The target is proteinase inhibitor I13 from Eucalypteae, the eucalypts and their relatives, and the sequence shown may be one domain of the protein.

Target sequence: MGDITKHPYPPCYNGRLCDSRECCFDSKDRVRVEWPELVGQNGEKAKAVIEKDNAYVTVILIRVKKEIGFTDFCCNRVYVWIDEKGNVFQMPLVG

The binder is an 87-residue minibinder, starting from: GKPLTLKEARKIARKALKEFKNYPVYIYVDKAQGYDEDGEVYFAIEVQVYKDGRSELVDISRPIKDEKDLKKELKKIKKSLKKALGI

The site centers on a target loop running from Ile68 to Asp72, with Tyr9 and Pro10 on one flank and Val64, Trp81, Phe89 and Gln90 on the other. The binder meets it mainly with its first two strands and the loop between them. All structures here are modeled, so every effect on binding is a prediction and none is a measurement. Each round mutates the current lead, initially the starting design, and is compared with it.

Round 1 makes A44W in the binder's second strand, and predicted affinity falls sharply. Ala44 rests against the target's Ile68 and Phe70, whereas the tryptophan variant yields no reliable model of the complex. A space that suits a methyl group probably cannot hold an indole ring.

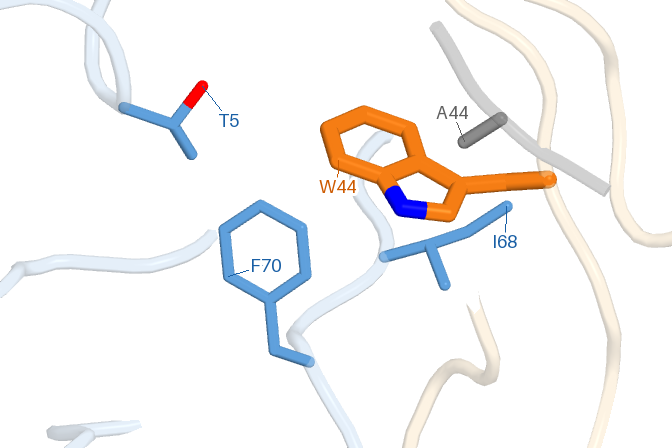
A44W beside target Thr5, Ile68 and Phe70, with the old side chain in gray, the new one in orange and target residues in blue. Dashes in these pictures mark polar contacts in a single prediction; the text follows the consensus of the predictions, so the two can differ.

Round 2 pairs Q48R in the second strand with S55N in the third, and the calculation disfavors the pair. In the lead, Gln48 lies against target Pro10 and Ser55 just grazes it. The variant cannot be placed with confidence, and either mutation could be responsible.

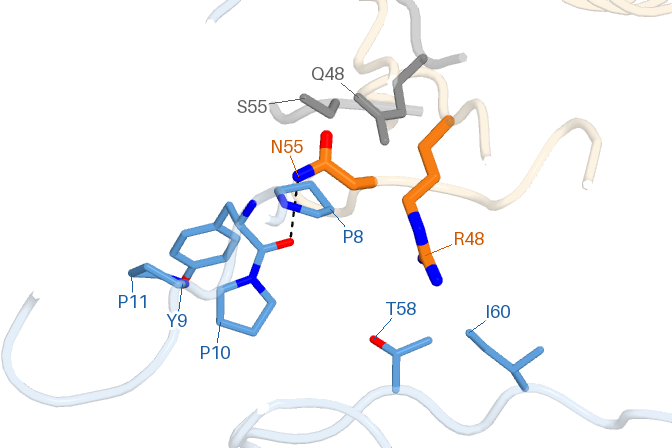
Q48R and S55N near target Tyr9, Pro10, Pro11, Thr58 and Ile60.

With K31M, in the first strand, round 3 reduces predicted binding. Lys31 hydrogen-bonds to target Thr71 through its backbone, including a main-chain pairing. Methionine could in principle do the same, yet its complex is uncertain, so the contacts leave the loss unexplained.

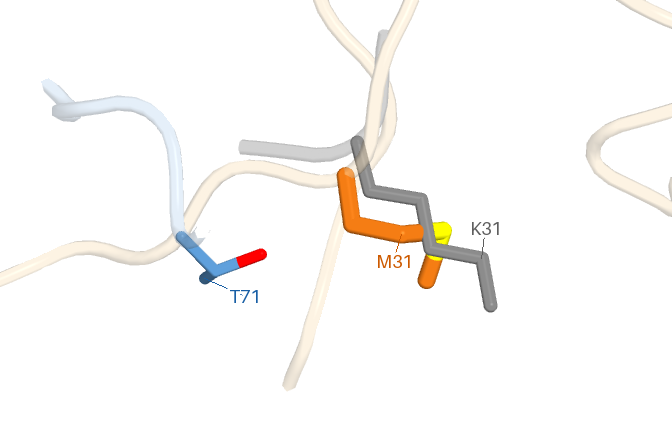
K31M next to target Thr71.

Round 4 tries Q33G in the loop after the first strand and is predicted to be damaging. Gln33 pairs its backbone with target Gly69 and leans on Thr71. Glycine removes the side chain and adds flexibility, which may be why no dependable binding arrangement emerges.

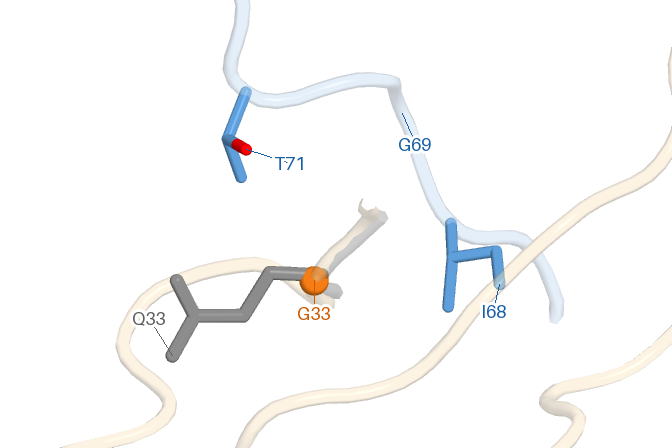
Q33G with target Ile68, Gly69 and Thr71.

In round 5, Y35K in the same loop and Y42W in the second strand are strongly disfavored by the calculation. Tyr35 covers the target's Val64, Trp81, Phe89 and Gln90, while Tyr42 only brushes Ile68. The variant has no trustworthy docked structure. A charge may suit that largely hydrophobic patch poorly, but the added bulk at 42 could also be at fault.

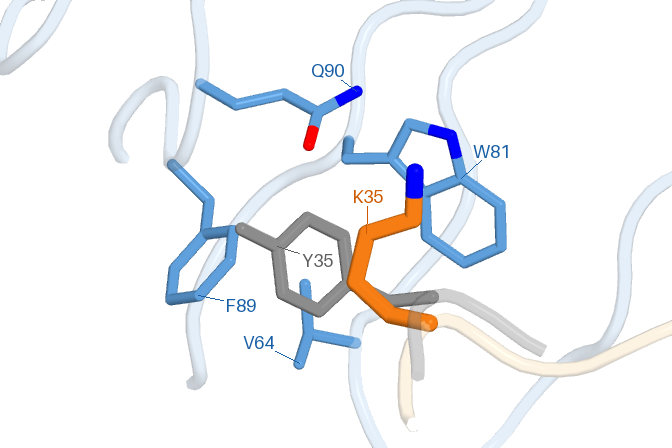
Y35K facing target Val64, Trp81, Phe89 and Gln90.

Round 6 introduces A32N in the first strand, and predicted affinity drops steeply. Like Ala44, Ala32 sits against target Ile68 and Phe70. Asparagine leaves the binder's placement unresolved, plausibly because it forces a larger, polar group into a tight nonpolar contact.

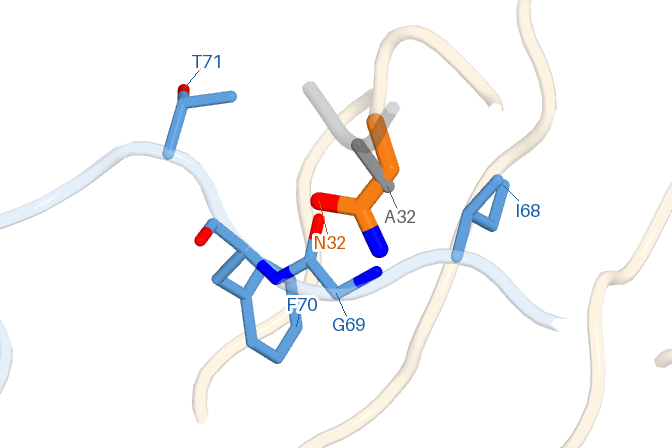
A32N against target Ile68, Gly69, Phe70 and Thr71.

Round 7 combines L57M in the third strand with P63I in the loop beyond it, and predicted binding is essentially unchanged. Met57 grazes target Ile60, where leucine had no consistent contact, while Ile63 gives up the proline's contact with target Ile68. Binder Tyr50 also gains a hydrogen bond to the backbone of target Pro10. These changes may offset one another, and the mutations are not kept.

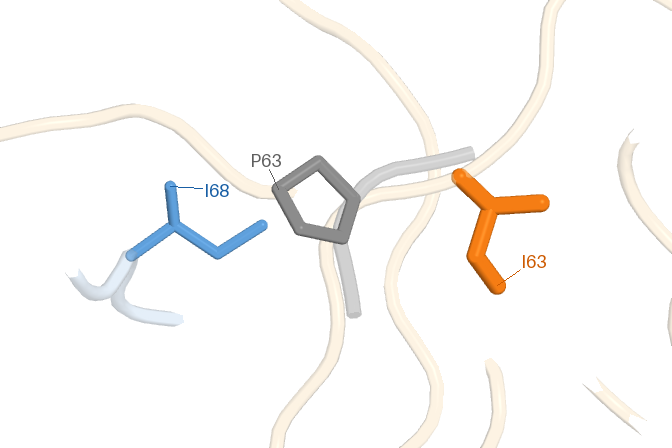
P63I near target Ile68.

K31R and Y35L, in the first strand and its following loop, are predicted to be tolerated in round 8, with no net gain. Arg31 retains the main-chain pairing with target Thr71, though the additional backbone bond to that residue goes. Leu35 covers the same target residues as tyrosine, suggesting that this patch does not require an aromatic ring. The starting design remains the current lead.

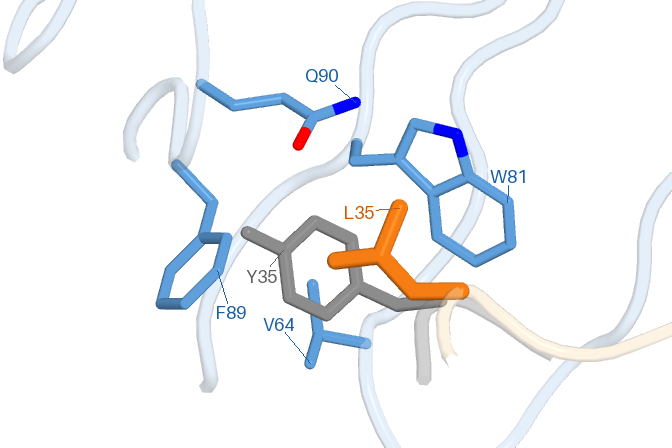
Y35L facing target Val64, Trp81, Phe89 and Gln90.

Round 9 makes D30N in the first strand and Q33R in the loop, and predicted affinity rises greatly. Asp30 lies on target Phe70 but close to the like-charged Asp72. Asparagine keeps the packing without the charge. Arg33 preserves the glutamine's backbone bond to target Gly69 and its contact with Thr71, while binder Tyr35 loses touch with target Gln90. Relief of repulsion is an attractive explanation, but neither mutation is tested alone. Both enter the current lead.

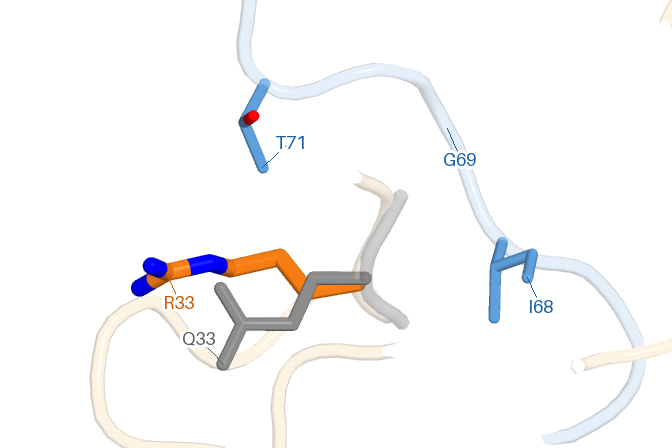
Q33R with target Ile68, Gly69 and Thr71.

Round 10 tests Y28R in the first strand, which the calculation disfavors. Tyr28 lies on target Phe70 and hydrogen-bonds to Asp72. Arginine still touches Phe70, forms a salt bridge with Asp72 and bonds to target Tyr9, but it also approaches target Arg77. That repulsion, or the loss of the aromatic ring, may outweigh the salt bridge. A new charge has to suit all its neighbors.

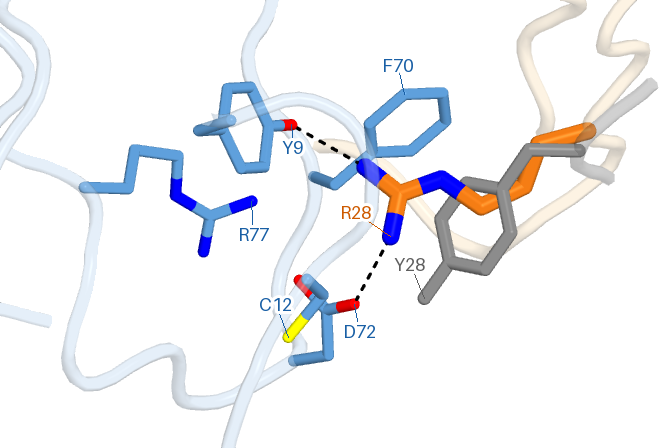
Y28R among target Tyr9, Cys12, Phe70, Asp72 and Arg77.

Predicted binding is reduced in round 11 by S55M in the third strand. In the current lead, Ser55 hydrogen-bonds to the backbone of target Pro10. Methionine has no hydroxyl and merely skims the proline, so a small polar side chain seems the better match.

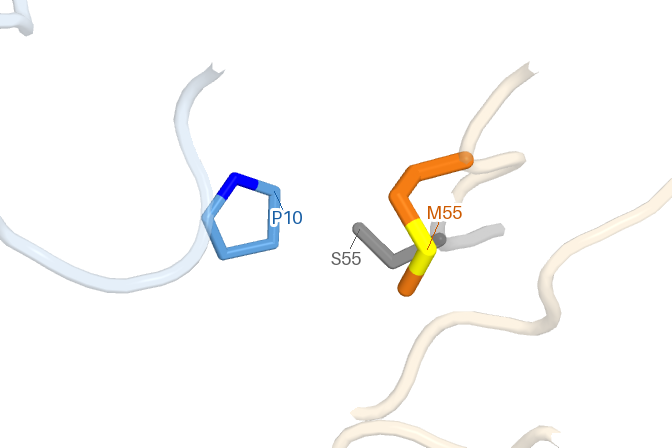
S55M beside target Pro10.

Round 12 joins R33T in the loop to S55R in the third strand, and predicted affinity falls. Thr33 keeps the contacts with target Gly69 and Thr71, but Arg55 trades the serine's hydrogen bond for glancing contact with Pro10 and Thr58. The binder shifts: its Tyr35 regains target Gln90, its Tyr26 leaves Pro11, and its Tyr28 loses the bond to Asp72. The result echoes S55M, though the threonine may contribute.

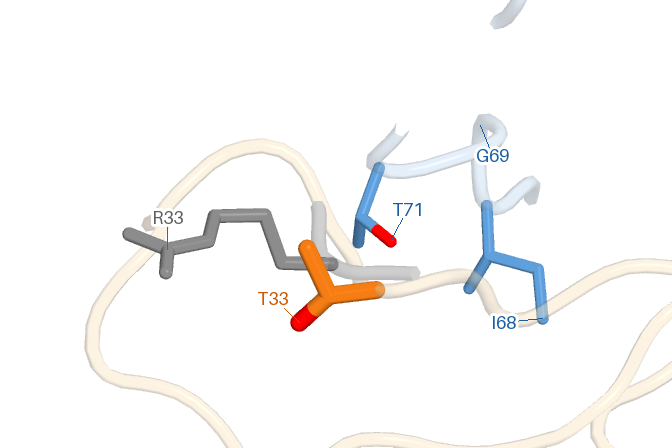
R33T with target Ile68, Gly69 and Thr71.

In round 13, the loop mutations R33F and Y35F are predicted to be severely damaging. Arg33 holds target Gly69 and Thr71, and Tyr35 covers Val64, Trp81 and Phe89, but the double mutant gives no credible complex. Removing a hydroxyl at 35 is the milder change, which casts suspicion on position 33 without settling the matter.

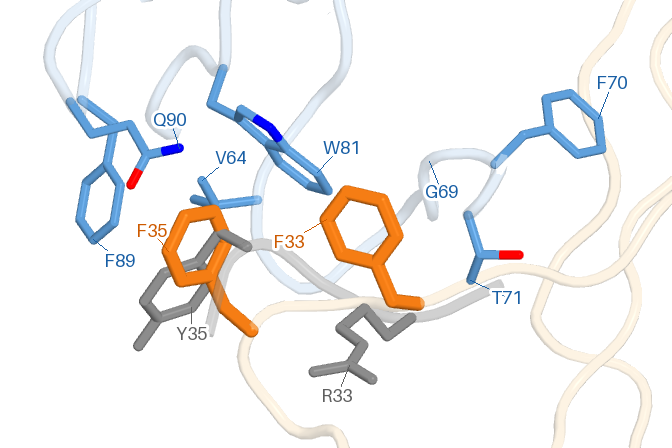
R33F and Y35F near target Val64, Gly69, Phe70, Thr71, Trp81 and Phe89.

Round 14 makes R33H alone, and predicted affinity falls a long way. The arginine's contacts with target Gly69 and Thr71 give way to a model too uncertain to interpret. This loop position may prefer a long, flexible side chain to a rigid ring.

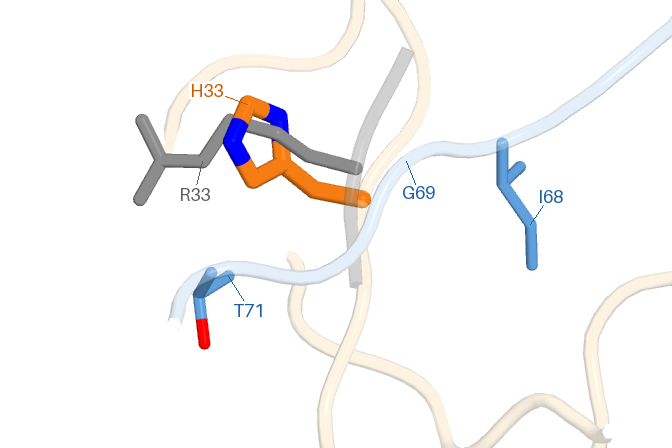
R33H with target Ile68, Gly69 and Thr71.

Round 15 places Q48W in the second strand and is favored by the calculation. Glutamine reaches only target Pro10, whereas tryptophan spreads across Tyr9, Pro10, Thr58 and Ile60. The broad indole probably helps by burying this mostly nonpolar surface. Binder Ser55 also gains a hydrogen bond to the backbone of target Tyr9, and the binder's own Ile60 meets target Glu67. Trp48 joins the current lead.

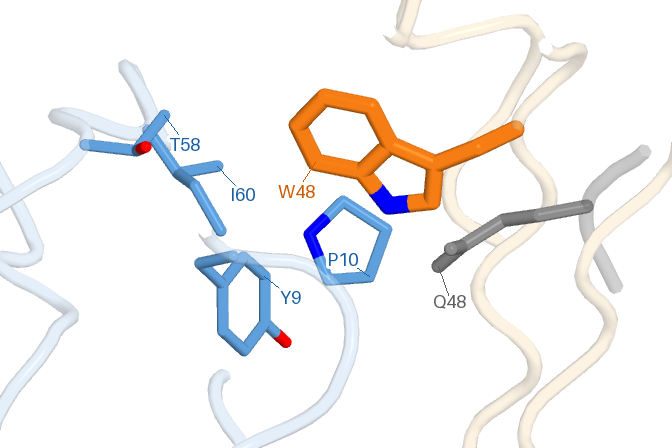
Q48W against target Tyr9, Pro10, Thr58 and Ile60.

Predicted binding is improved in round 16 by the loop mutation Y35P. Proline gives up the tyrosine's contact with target Val64, keeps Trp81 and Phe89, and adds a backbone hydrogen bond to Gln90. Binder Ala32 settles onto target Gly69, although Tyr28 loses its bond to Asp72. The proline ring may stiffen the loop while still offering a nonpolar face. It is carried forward.

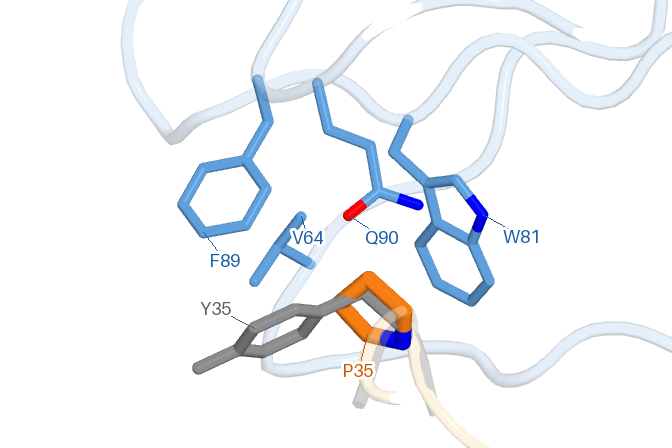
Y35P facing target Val64, Trp81, Phe89 and Gln90.

Round 17 changes the neighboring loop residue with G34W, which is predicted to be highly damaging. Gly34 hardly meets target Ile68 and Trp81, while tryptophan lies against Lys65 and Ile68. Binder Ala44 gains target Phe70, but Ala32 leaves Gly69, and Pro35 loses both Phe89 and its bond to Gln90. The added bulk appears to displace the loop.

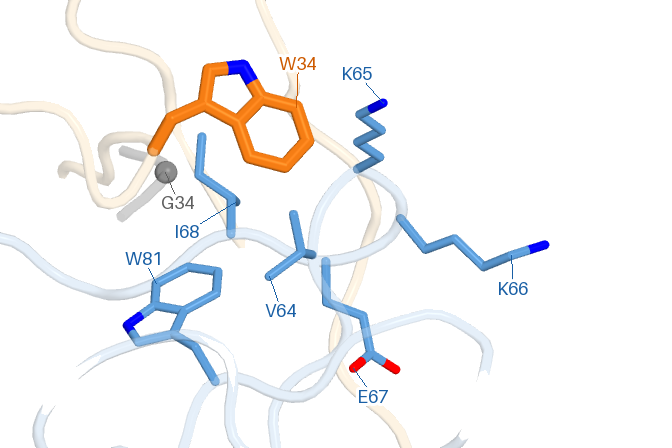
G34W near target Val64, Lys65, Lys66, Ile68 and Trp81.

Round 18 makes R33F by itself in the loop, and predicted affinity falls heavily. Phe33 keeps the contacts with target Gly69 and Thr71 and adds Phe70. Binder Tyr28 regains its bond to target Asp72, and Ala44 touches Phe70. However, Ala32 leaves Gly69, and Pro35 comes away from both Trp81 and Phe89. As in round 17, local gains seem to cost the loop its hold on the aromatic patch.

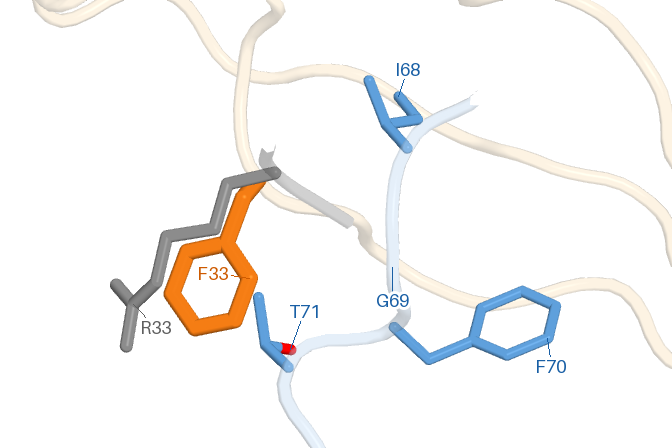
R33F with target Ile68, Gly69, Phe70 and Thr71.

The best design is the lead from round 16, carrying D30N, Q33R, Y35P and Q48W. Its predicted binding is far better than the starting design's, and its interface is modeled with confidence.

Final sequence: GKPLTLKEARKIARKALKEFKNYPVYIYVNKARGPDEDGEVYFAIEVWVYKDGRSELVDISRPIKDEKDLKKELKKIKKSLKKALGI

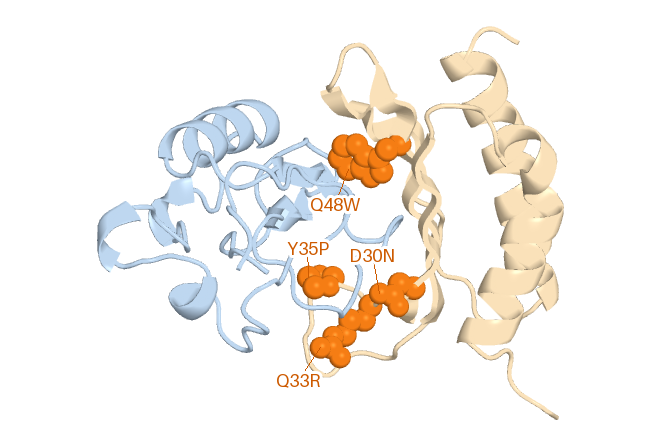
The final complex, with the target in pale blue, the binder in pale orange and side chains that differ from the start as orange spheres.

The predictions favor a binder that pairs its backbone, at positions 31 and 33, with the target's Thr71 and Gly69. The side chains there matter too: lysine or arginine appears acceptable at 31, and the best design has arginine at 33. Around target Ile68 and Phe70, the models favor small alanines at binder positions 32 and 44 and tyrosine at 28. Near target Asp72 they favor neutral Asn30, which hydrogen-bonds to it in the final model, though its benefit is seen only together with Arg33.

On one flank, the predictions favor a broad aromatic, Trp48, over target Tyr9, Pro10, Thr58 and Ile60, with small, polar Ser55 bonding to the target backbone. Binder Glu46, never varied, adds hydrogen bonds to target Tyr9 and Tyr79. On the other flank, they favor Gly34 followed by a compact nonpolar residue, best of all Pro35, against target Trp81 and Phe89.

The calculations argue against bulk at binder positions 34 and 44, asparagine at 32, glycine or an aromatic ring at 33, methionine at 31, arginine at 28 and longer side chains at 55. Extra contact is predicted to help where the rest of the interface is largely preserved, and to hurt where it comes with the binder's loop lifting off the target's aromatic patch.